The target was a subunit, or possibly one domain of a subunit, of the KEOPS complex from Ignisphaera aggregans. Its site spanned a helix rich in charged residues and the neighboring β-strands, and the binder was an antibody Fv. All structures and binding outcomes here were predicted by computer, not measured.

Target sequence: MIVRITVQISMSSREICDSVLESLEPDNVEVPKGIIIEMSCHQSIFIVDVKSEDTSVLTARNTIDDVLVHANLALKTLSSIDMR

Starting antibody: VH: DVQLQESGPSLVKPSQTLSLTCSVTGDSITRRQWSWIRKFPGNRLEYMGYVGNIEITFYNPSLKSRISITRDTSKNQYYLDLNSVTTEDTATYYCANYFLTYWGQGTLVTVSA VL: DIVLTQSPATLSVTPGNSVSLSCRASQSVGSSLHWYQQKSHESPRLLIKAASTLMSGIPSRFSGSGSGTDFTLSINSVETEDFGMYFCQQRGTDLNTFGGGTKLEIK

This is the structural model for those sequences.
């Protein structure tokens, strides 16, 4: 069974989207066996695509949740820098 | 550290398909989108497109009918195919990551009869 | 397509003098404007990202400024290794575009 989950998050700018995407370097996101992930920006929209092949829907959901935690942390860091 | 290396023929005849390989070391190609860029004689740079994991997400509209960018994760390589080339496709071809921070050394491809 | 216009096309300078290179966008790109150096027989090297952020390993004599449509790369006290081509590049839309380049040469 193939499961695909797409999450889209509007960012305040393309620069913020690219910064969040860049902060999610390979070392920050572990990809479980049987999961294919793609992260991108379209204009200012941050997009996370997860495709699960022969792996549980729970694993796909947990992968999305991990990405969102890291994305939120990146946004908080960028907001602190902008306030300066 | 991420390194990219282009390989393929340096001479292609008109109407043929230009096919290049980018070999990536220092990271898995499954983590990001990967790009092709070319530089024409006269120093004009053109972004050609990128390939991602799940689906190809962008080709330059000027090339869309002729370009294909694909990958092989088992070899950690991605590929450029440009169909129906003419002498105007003579350029130095570069592979690069999505953000264009890491570039290959470039390979000159000449299209001539 | 966003057109990036670089000026001048060629800039002749004596080492030790300072220069400014211009890049003008046909529509606003916010701060999504990047500067590359390319020397003969080398690949492009990213100098400045997002208009003003100096990349690690790039000498502090390089700086970038601007937002929207007007951008400047400044080189304070040009050194002999700085001669070559300079390109601006935008990512404000999904189609990346590059400027036509400025050649920095010894006077």
């Amino acid at each position: 069974m193939i499961v695909r989950i797409t999450v889209q998050i509007s960012m305040s700018s393309r620069e913020i989207c690219d910064s969040v995407l860049e902060s999610l370097e390979p070392d920050n996101v572990e990809v479980p066996k049987g999961i294919i992930i793609e992260m991108s920006c379209h204009q200012s929209i941050f997009i996370v695509d997860v495709k699960s092949e022969d792996t549980s829907v729970l694993t796909a959901r947990n992968t999305i949740d991990d990405v969102l935690v890291h994305a939120n942390l990146a946004l908080k860091t960028l907001s602190s820098i902008d306030m300066r | 550290d991420v390194q990219l290396q282009e390989s393929g023929p340096s001479l292609v005849k008109p109407s043929q398909t230009l096919s290049l390989t980018c070999s990536v070391t220092g990271d898995s190609i499954t983590r990001r989108q990967w790009s092709w860029i070319r530089k024409f004689p006269g120093n004009r740079l053109e972004y050609m497109g990128y390939v991602g994991n799940i689906e190809i997400t962008f080709y330059n509209p000027s090339l869309k009918s002729r370009i294909s960018i694909t990958r092989d994760t088992s070899k950690n390589q991605y590929y450029l195919d440009l169909n129906s080339v003419t002498t105007e496709d003579t350029a130095t071809y570069y592979c690069a990551n999505y953000f264009l921070t890491y570039w290959g050394q470039g390979t000159l491809v000449t299209v001539s009869a | 397509d966003i057109v990036l216009t670089q000026s001048p096309a060629t800039l002749s300078v004596t080492p030790g003098n300072s220069v400014s290179l211009s890049c003008r966008a046909s529509q606003s790109v916010g701060s999504s404007l990047h500067w590359y150096q390319q020397k003969s027989h080398e690949s492009p090297r990213l100098l400045i990202k997002a208009a003003s952020t100096l990349m690690s390993g790039i000498p502090s004599r390089f700086s970038g400024s601007g937002s929207g449509t007007d951008f400047t790369l400044s080189i304070n006290s040009v050194e002999t290794e700085d001669f070559g081509m300079y390109f601006c590049q935008q990512r404000g839309t999904d189609l990346n575009t590059f400027g036509g380049g400025t050649k920095l040469e010894i006077k």

H: and L: mark the heavy and light chains, each numbered sequentially, and unprefixed residues belong to the target. Initially, CDR-H3 and the light chain met the helix, from Arg14 to Glu22, while CDR-H2 lay on the strands around Glu38. Each round modified the best design so far, called the parent.

## Round 1

Changing L:Ser32 to Gln in CDR-L1 was predicted to destabilize the complex. Serine had packed on Glu15 and hydrogen-bonded to it through the binder's backbone. Glutamine reached Asp18 as well but lost that bond, and some heavy-chain contacts disappeared. Extra reach alone apparently did not compensate, and the change was dropped.

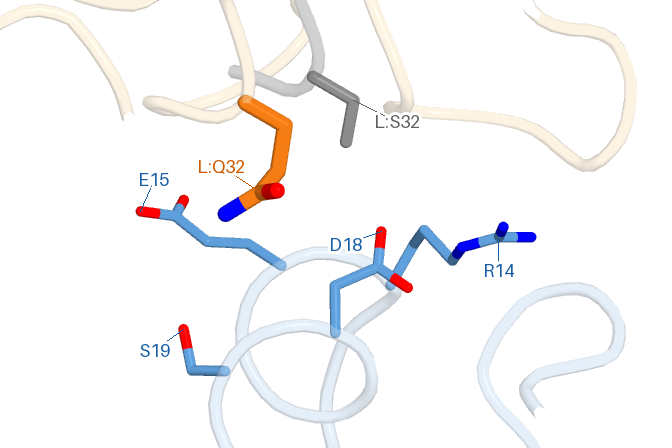
L:Ser32 to Gln near Arg14, Glu15 and Asp18, with the old side chain gray, the new one orange and target residues blue. These views use one predicted model apiece and draw its polar contacts as dashes; the description keeps to bonds found in a majority of the models.

## Round 2

With L:Ser32 to Tyr, predicted binding was stronger. Tyrosine also gave up the backbone bond, but it packed along Arg14, Glu15 and Asp18 and hydrogen-bonded to Asp18, as H:Tyr98 now did too. A broad ring carrying a hydrogen-bond donor probably suited this acidic surface. This design became the parent.

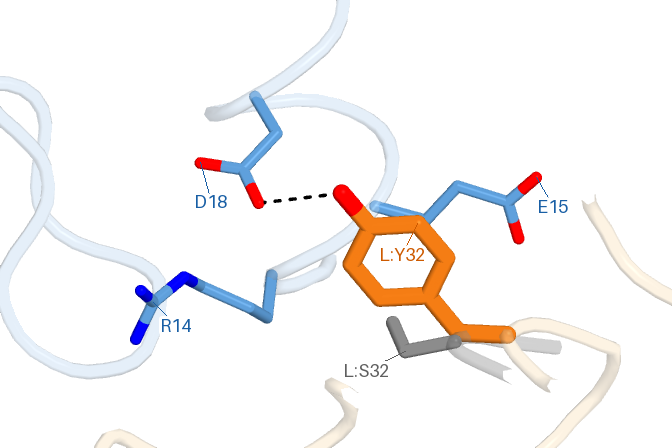
L:Ser32 to Tyr beside Arg14, Glu15 and Asp18.

## Round 3

H:Gly52 to Ala, in CDR-H2, left predicted binding about the same. Glycine had grazed Glu38, and alanine also brushed Ser40. Nearby, H:Gln33 traded its bonds to Glu38 and the Met39 backbone for Ser40 packing and a bond to the Cys41 backbone. Gains and losses may have canceled, and the parent stayed.

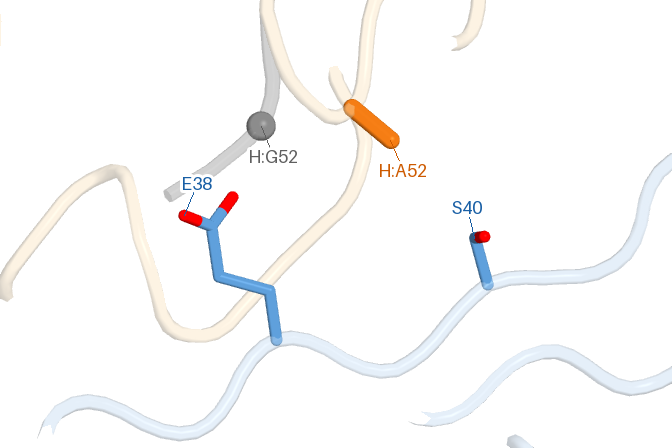
H:Gly52 to Ala near Glu38 and Ser40.

## Round 4

Changing H:Tyr98 to Arg in CDR-H3 was predicted to destabilize the complex severely. Tyrosine had hydrogen-bonded to Arg14 and Asp18 and packed on Asp18 and Leu21. The variant could not be placed reliably on the target and was discarded. Losing the ring and bringing positive charge near Arg14 were plausible causes.

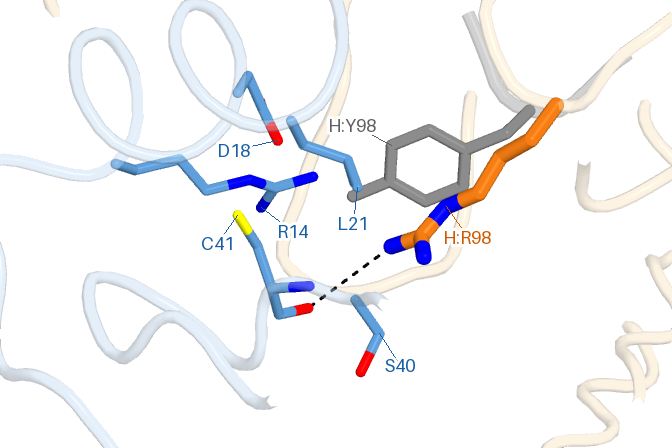
H:Tyr98 to Arg with Arg14, Asp18 and Leu21.

## Round 5

H:Arg31 to Asn in CDR-H1, together with H:Ile56 to Asp in CDR-H2, made predicted binding much weaker. The arginine had only skimmed Glu25, while the isoleucine had packed on Glu38. No dependable binding geometry emerged. Aspartate may have repelled Glu38, but this round could not separate the changes, and neither was kept.

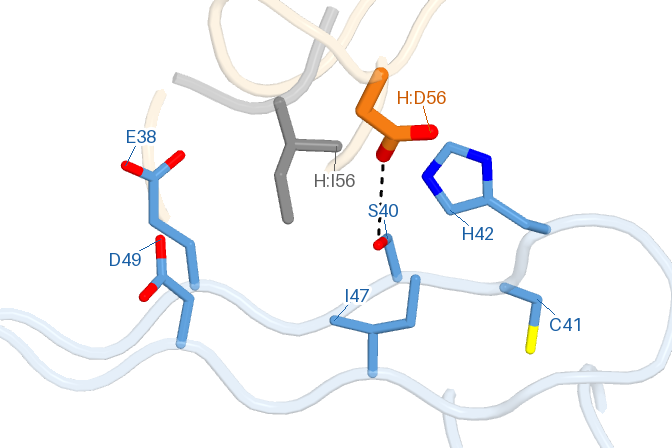
H:Ile56 to Asp near Glu38, His42, Ile47 and Asp49.

## Round 6

Pairing H:Thr57 to Ile in CDR-H2 with L:Asn96 to Asp in CDR-L3 was predicted to stabilize the complex. Neither original residue had held a consistent target contact. The aspartate formed a salt bridge with Arg14, and the isoleucine brushed His42. H:Ile56 also gained packing on Ile47, and H:Gln33 shifted to Ser40 and Cys41. The charge pairing was a plausible contributor, though neither change was tested alone. Both entered the parent.

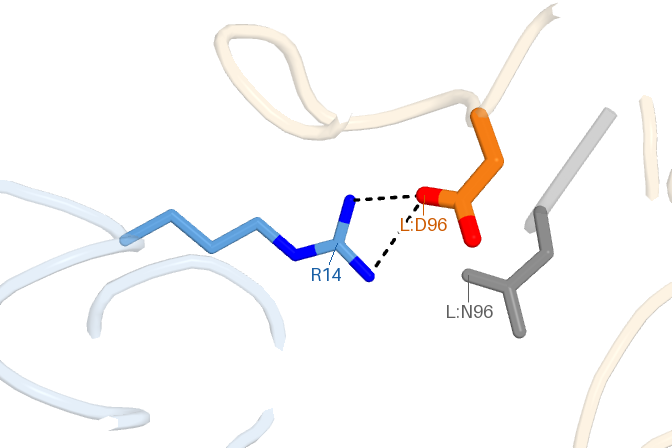
L:Asn96 to Asp beside Arg14.

## Round 7

Predicted binding hardly moved with H:Asn53 to Asp in CDR-H2. Asparagine had packed on Glu38 and hydrogen-bonded to Asp49. Aspartate formed salt bridges with Arg4 and Lys51 but sat close to the negative Glu38 and Asp49. Attraction and repulsion probably offset each other on this mixed patch, and asparagine was retained.

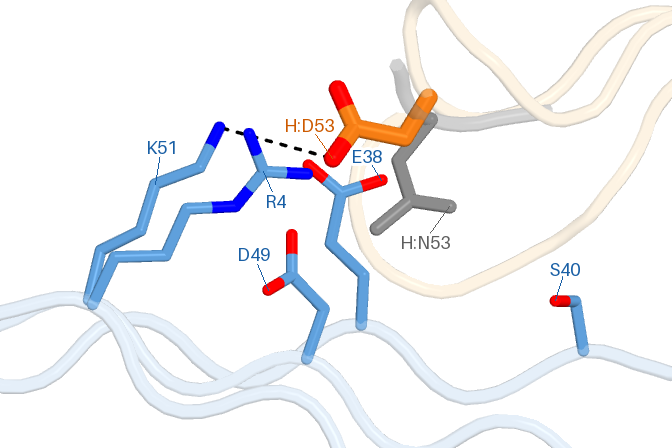
H:Asn53 to Asp among Arg4, Glu38, Asp49 and Lys51.

## Round 8

L:Tyr32 to Arg, combined with L:Ala50 to Asp in CDR-L2, had little effect on predicted binding. Arginine preserved packing on Glu15 and Asp18 and replaced the Asp18 hydrogen bond with a salt bridge, but approached the like-charged Arg14. The aspartate lost alanine's faint contact with Glu15. Holding Asp18 may have sustained the interface, although the individual effects were unresolved. The pair was not adopted.

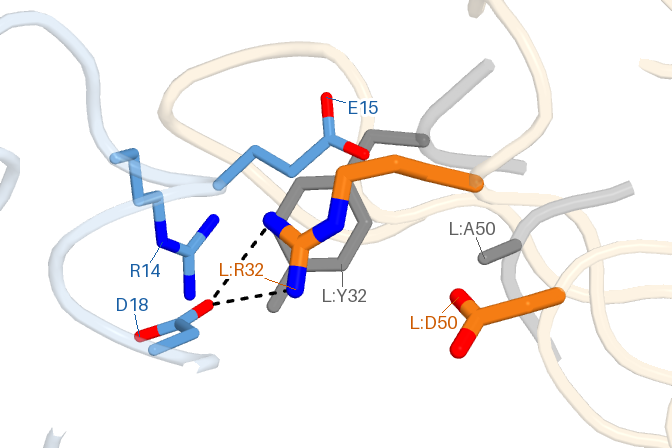
L:Tyr32 to Arg and L:Ala50 to Asp near Arg14, Glu15 and Asp18.

## Round 9

Predicted binding was weaker after changing L:Tyr32 to Gly. With no side chain, the position lost its helix packing and Asp18 bond, leaving only a glancing contact with Glu15. This suggested that the side chain had been doing useful work, so tyrosine stayed.

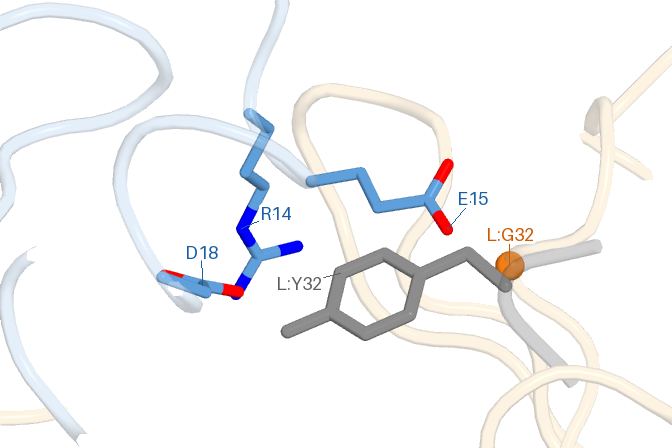
L:Tyr32 to Gly facing Arg14, Glu15 and Asp18.

## Round 10

L:Tyr32 to Trp was predicted to destabilize the complex. The larger ring packed only on Glu15, without tyrosine's contacts to Arg14 and Asp18. Aromatic bulk was apparently no substitute for a well-placed donor, and the parent stood.

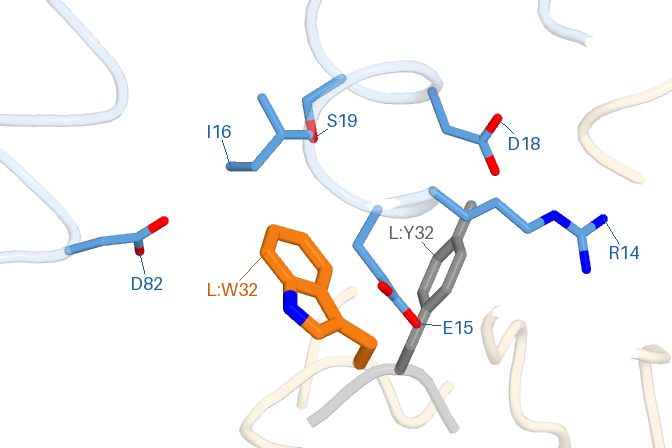
L:Tyr32 to Trp near Arg14, Glu15, Asp18 and Ser19.

## Round 11

Together, H:Asn53 to Thr and L:Arg91 to Ser in CDR-L3 sharply weakened predicted binding. Threonine still packed on Glu38 but exchanged the Asp49 bond for one from its own backbone to Ser40. Serine scarcely reached Arg14, where arginine had packed despite their like charges. H:Tyr98 also lost its bond to Arg14, and L:Tyr32 its bond to Asp18. The long arginine may have supported this network, but either change could have been responsible. Both were dropped.

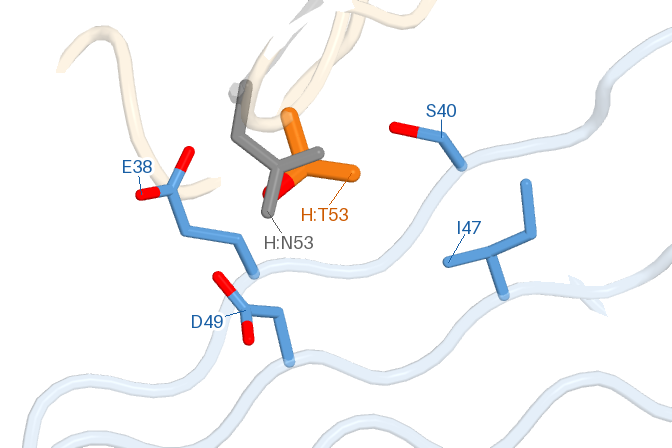
H:Asn53 to Thr near Glu38, Ser40 and Asp49.

## Round 12

Changing L:Tyr32 to His gave weaker predicted binding. Histidine packed on and hydrogen-bonded to Glu15 but no longer contacted Arg14 or Asp18. The identity of the partner seemed to matter, since a bond to Glu15 did not make up for these losses. Tyrosine remained.

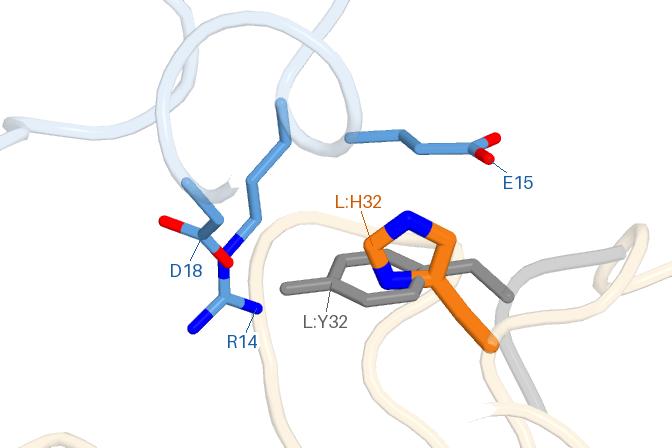
L:Tyr32 to His beside Arg14, Glu15 and Asp18.

## Round 13

H:Gln33 to Tyr, in CDR-H1, was predicted to destabilize the complex greatly. Tyrosine kept the Ser40 packing and bonded to that residue, but lost glutamine's bond to the Cys41 backbone. Packing of H:Ile56 on Ile47 and H:Tyr98 on Leu21 vanished, as did a salt bridge from H:Arg71 to Glu38. The bulky ring may have displaced its neighbors, and the change was rejected.

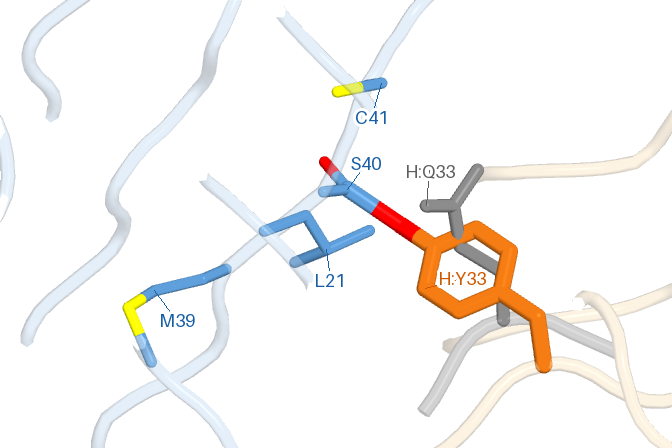
H:Gln33 to Tyr near Leu21, Met39, Ser40 and Cys41.

## Round 14

Combining H:Ile57 to Leu with L:Leu95 to Phe in CDR-L3 left predicted binding essentially unchanged. Before and after, the heavy-chain position only brushed His42 and the light-chain position only brushed Arg14. Such peripheral hydrophobic swaps probably had little to act on, and the parent was retained.

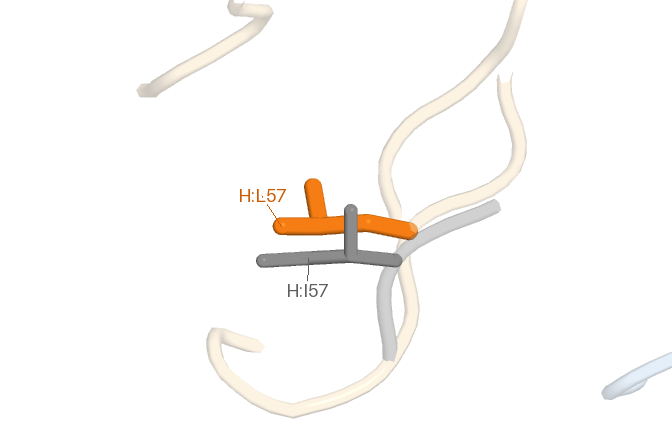
H:Ile57 to Leu, with no target residue close enough to be drawn.

## Round 15

H:Gly52 to Ala, now on the parent from round 6, strengthened predicted binding. Glycine had made no lasting contact here, and alanine lightly touched Glu38 and Ser40. H:Tyr98 gained packing on Cys41, while L:Tyr32 lost its packing on Arg14. These small shifts did not clearly explain the result. Unlike in round 3, H:Gln33 already faced Ser40 and Cys41, so the methyl group may have fitted without disturbing it. Alanine was carried forward.

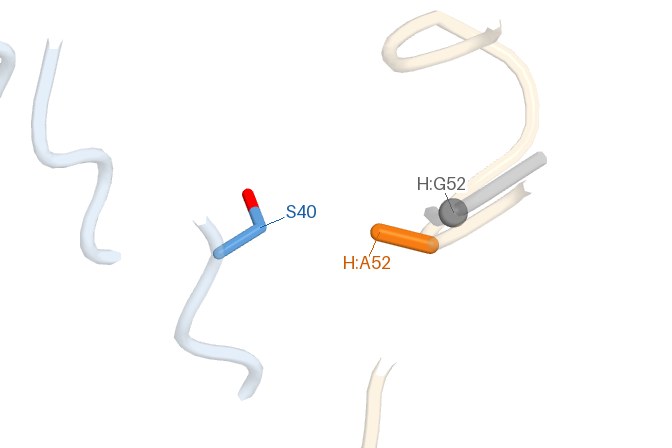
H:Gly52 to Ala beside Ser40.

## Round 16

The change of H:Tyr98 to Val was predicted to destabilize the complex. Tyrosine had bonded to Arg14 and Asp18 and packed on Asp18, Leu21 and Cys41, whereas the short valine held no consistent contact. Together with round 4, this suggested a need for both the ring and its hydroxyl. The parent was kept.

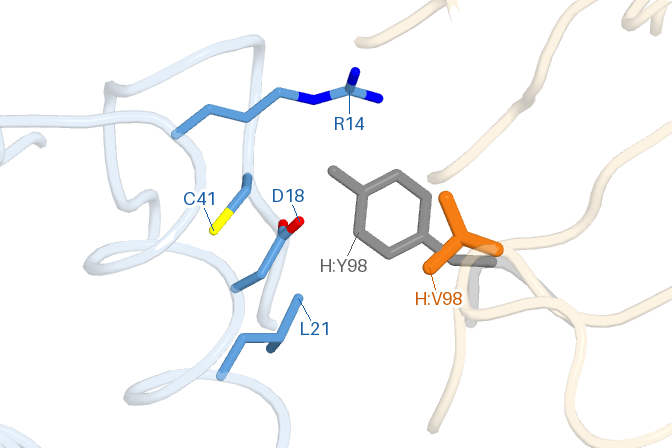
H:Tyr98 to Val with Arg14, Asp18, Leu21 and Cys41.

## Round 17

On its own, H:Arg31 to Asn made no appreciable difference to predicted binding and was not adopted. Arginine had grazed Glu25 and Val31, and asparagine grazed only Glu25. This pointed toward H:Ile56 to Asp as the damaging change in round 5, although the parents differed.

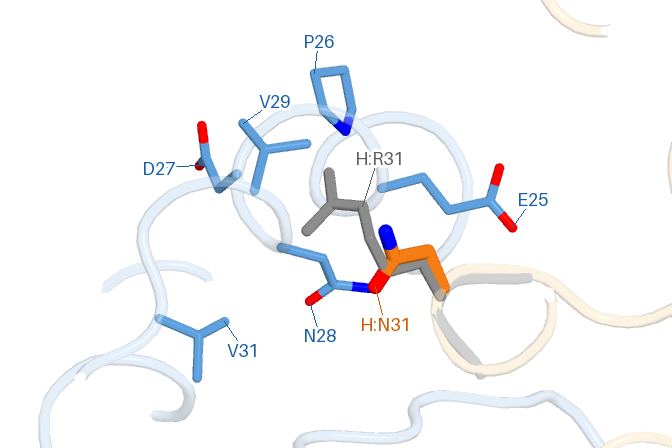
H:Arg31 to Asn near Glu25, Pro26 and Val31.

## The final design

The best design came from round 15 and carried L:Ser32 to Tyr, H:Thr57 to Ile, L:Asn96 to Asp and H:Gly52 to Ala. Its predicted binding was much stronger than that of the starting antibody, with moderate confidence in the modeled interface.

Final antibody: VH: DVQLQESGPSLVKPSQTLSLTCSVTGDSITRRQWSWIRKFPGNRLEYMGYVANIEIIFYNPSLKSRISITRDTSKNQYYLDLNSVTTEDTATYYCANYFLTYWGQGTLVTVSA VL: DIVLTQSPATLSVTPGNSVSLSCRASQSVGSYLHWYQQKSHESPRLLIKAASTLMSGIPSRFSGSGSGTDFTLSINSVETEDFGMYFCQQRGTDLDTFGGGTKLEIK

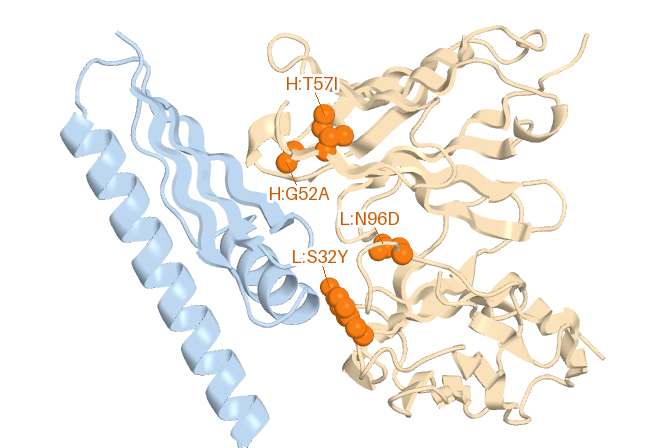
The final complex, with the target pale blue, the binder pale orange and side chains that differ from the start as orange spheres.

On the helix, the predictions favored tyrosines at H:98 and L:32, each combining packing with a bond to Asp18. Arg14 was met by L:Asp96 and L:Arg91, both in the best design but neither tested alone. H:Phe99 packing on Leu21 and salt bridges from L:Lys49 to Glu22 and H:Arg32 to Glu25 completed this side, though these positions were never varied.

On the strands, the predictions favored a small alanine at H:52, in the right context, and a slender, polar glutamine at H:33. The hydrophobic H:Ile56 covered His42 and Ile47, the neutral H:Asn53 bonded to Asp49, and H:Glu55 and H:Arg71 paired with Arg4 and Glu38. The predictions argued against losing the tyrosines' hold on Asp18, adding bulk at H:33 and, less certainly, placing an acid at H:56. New salt bridges brought no predicted gain where the same side chain also ran into like charge.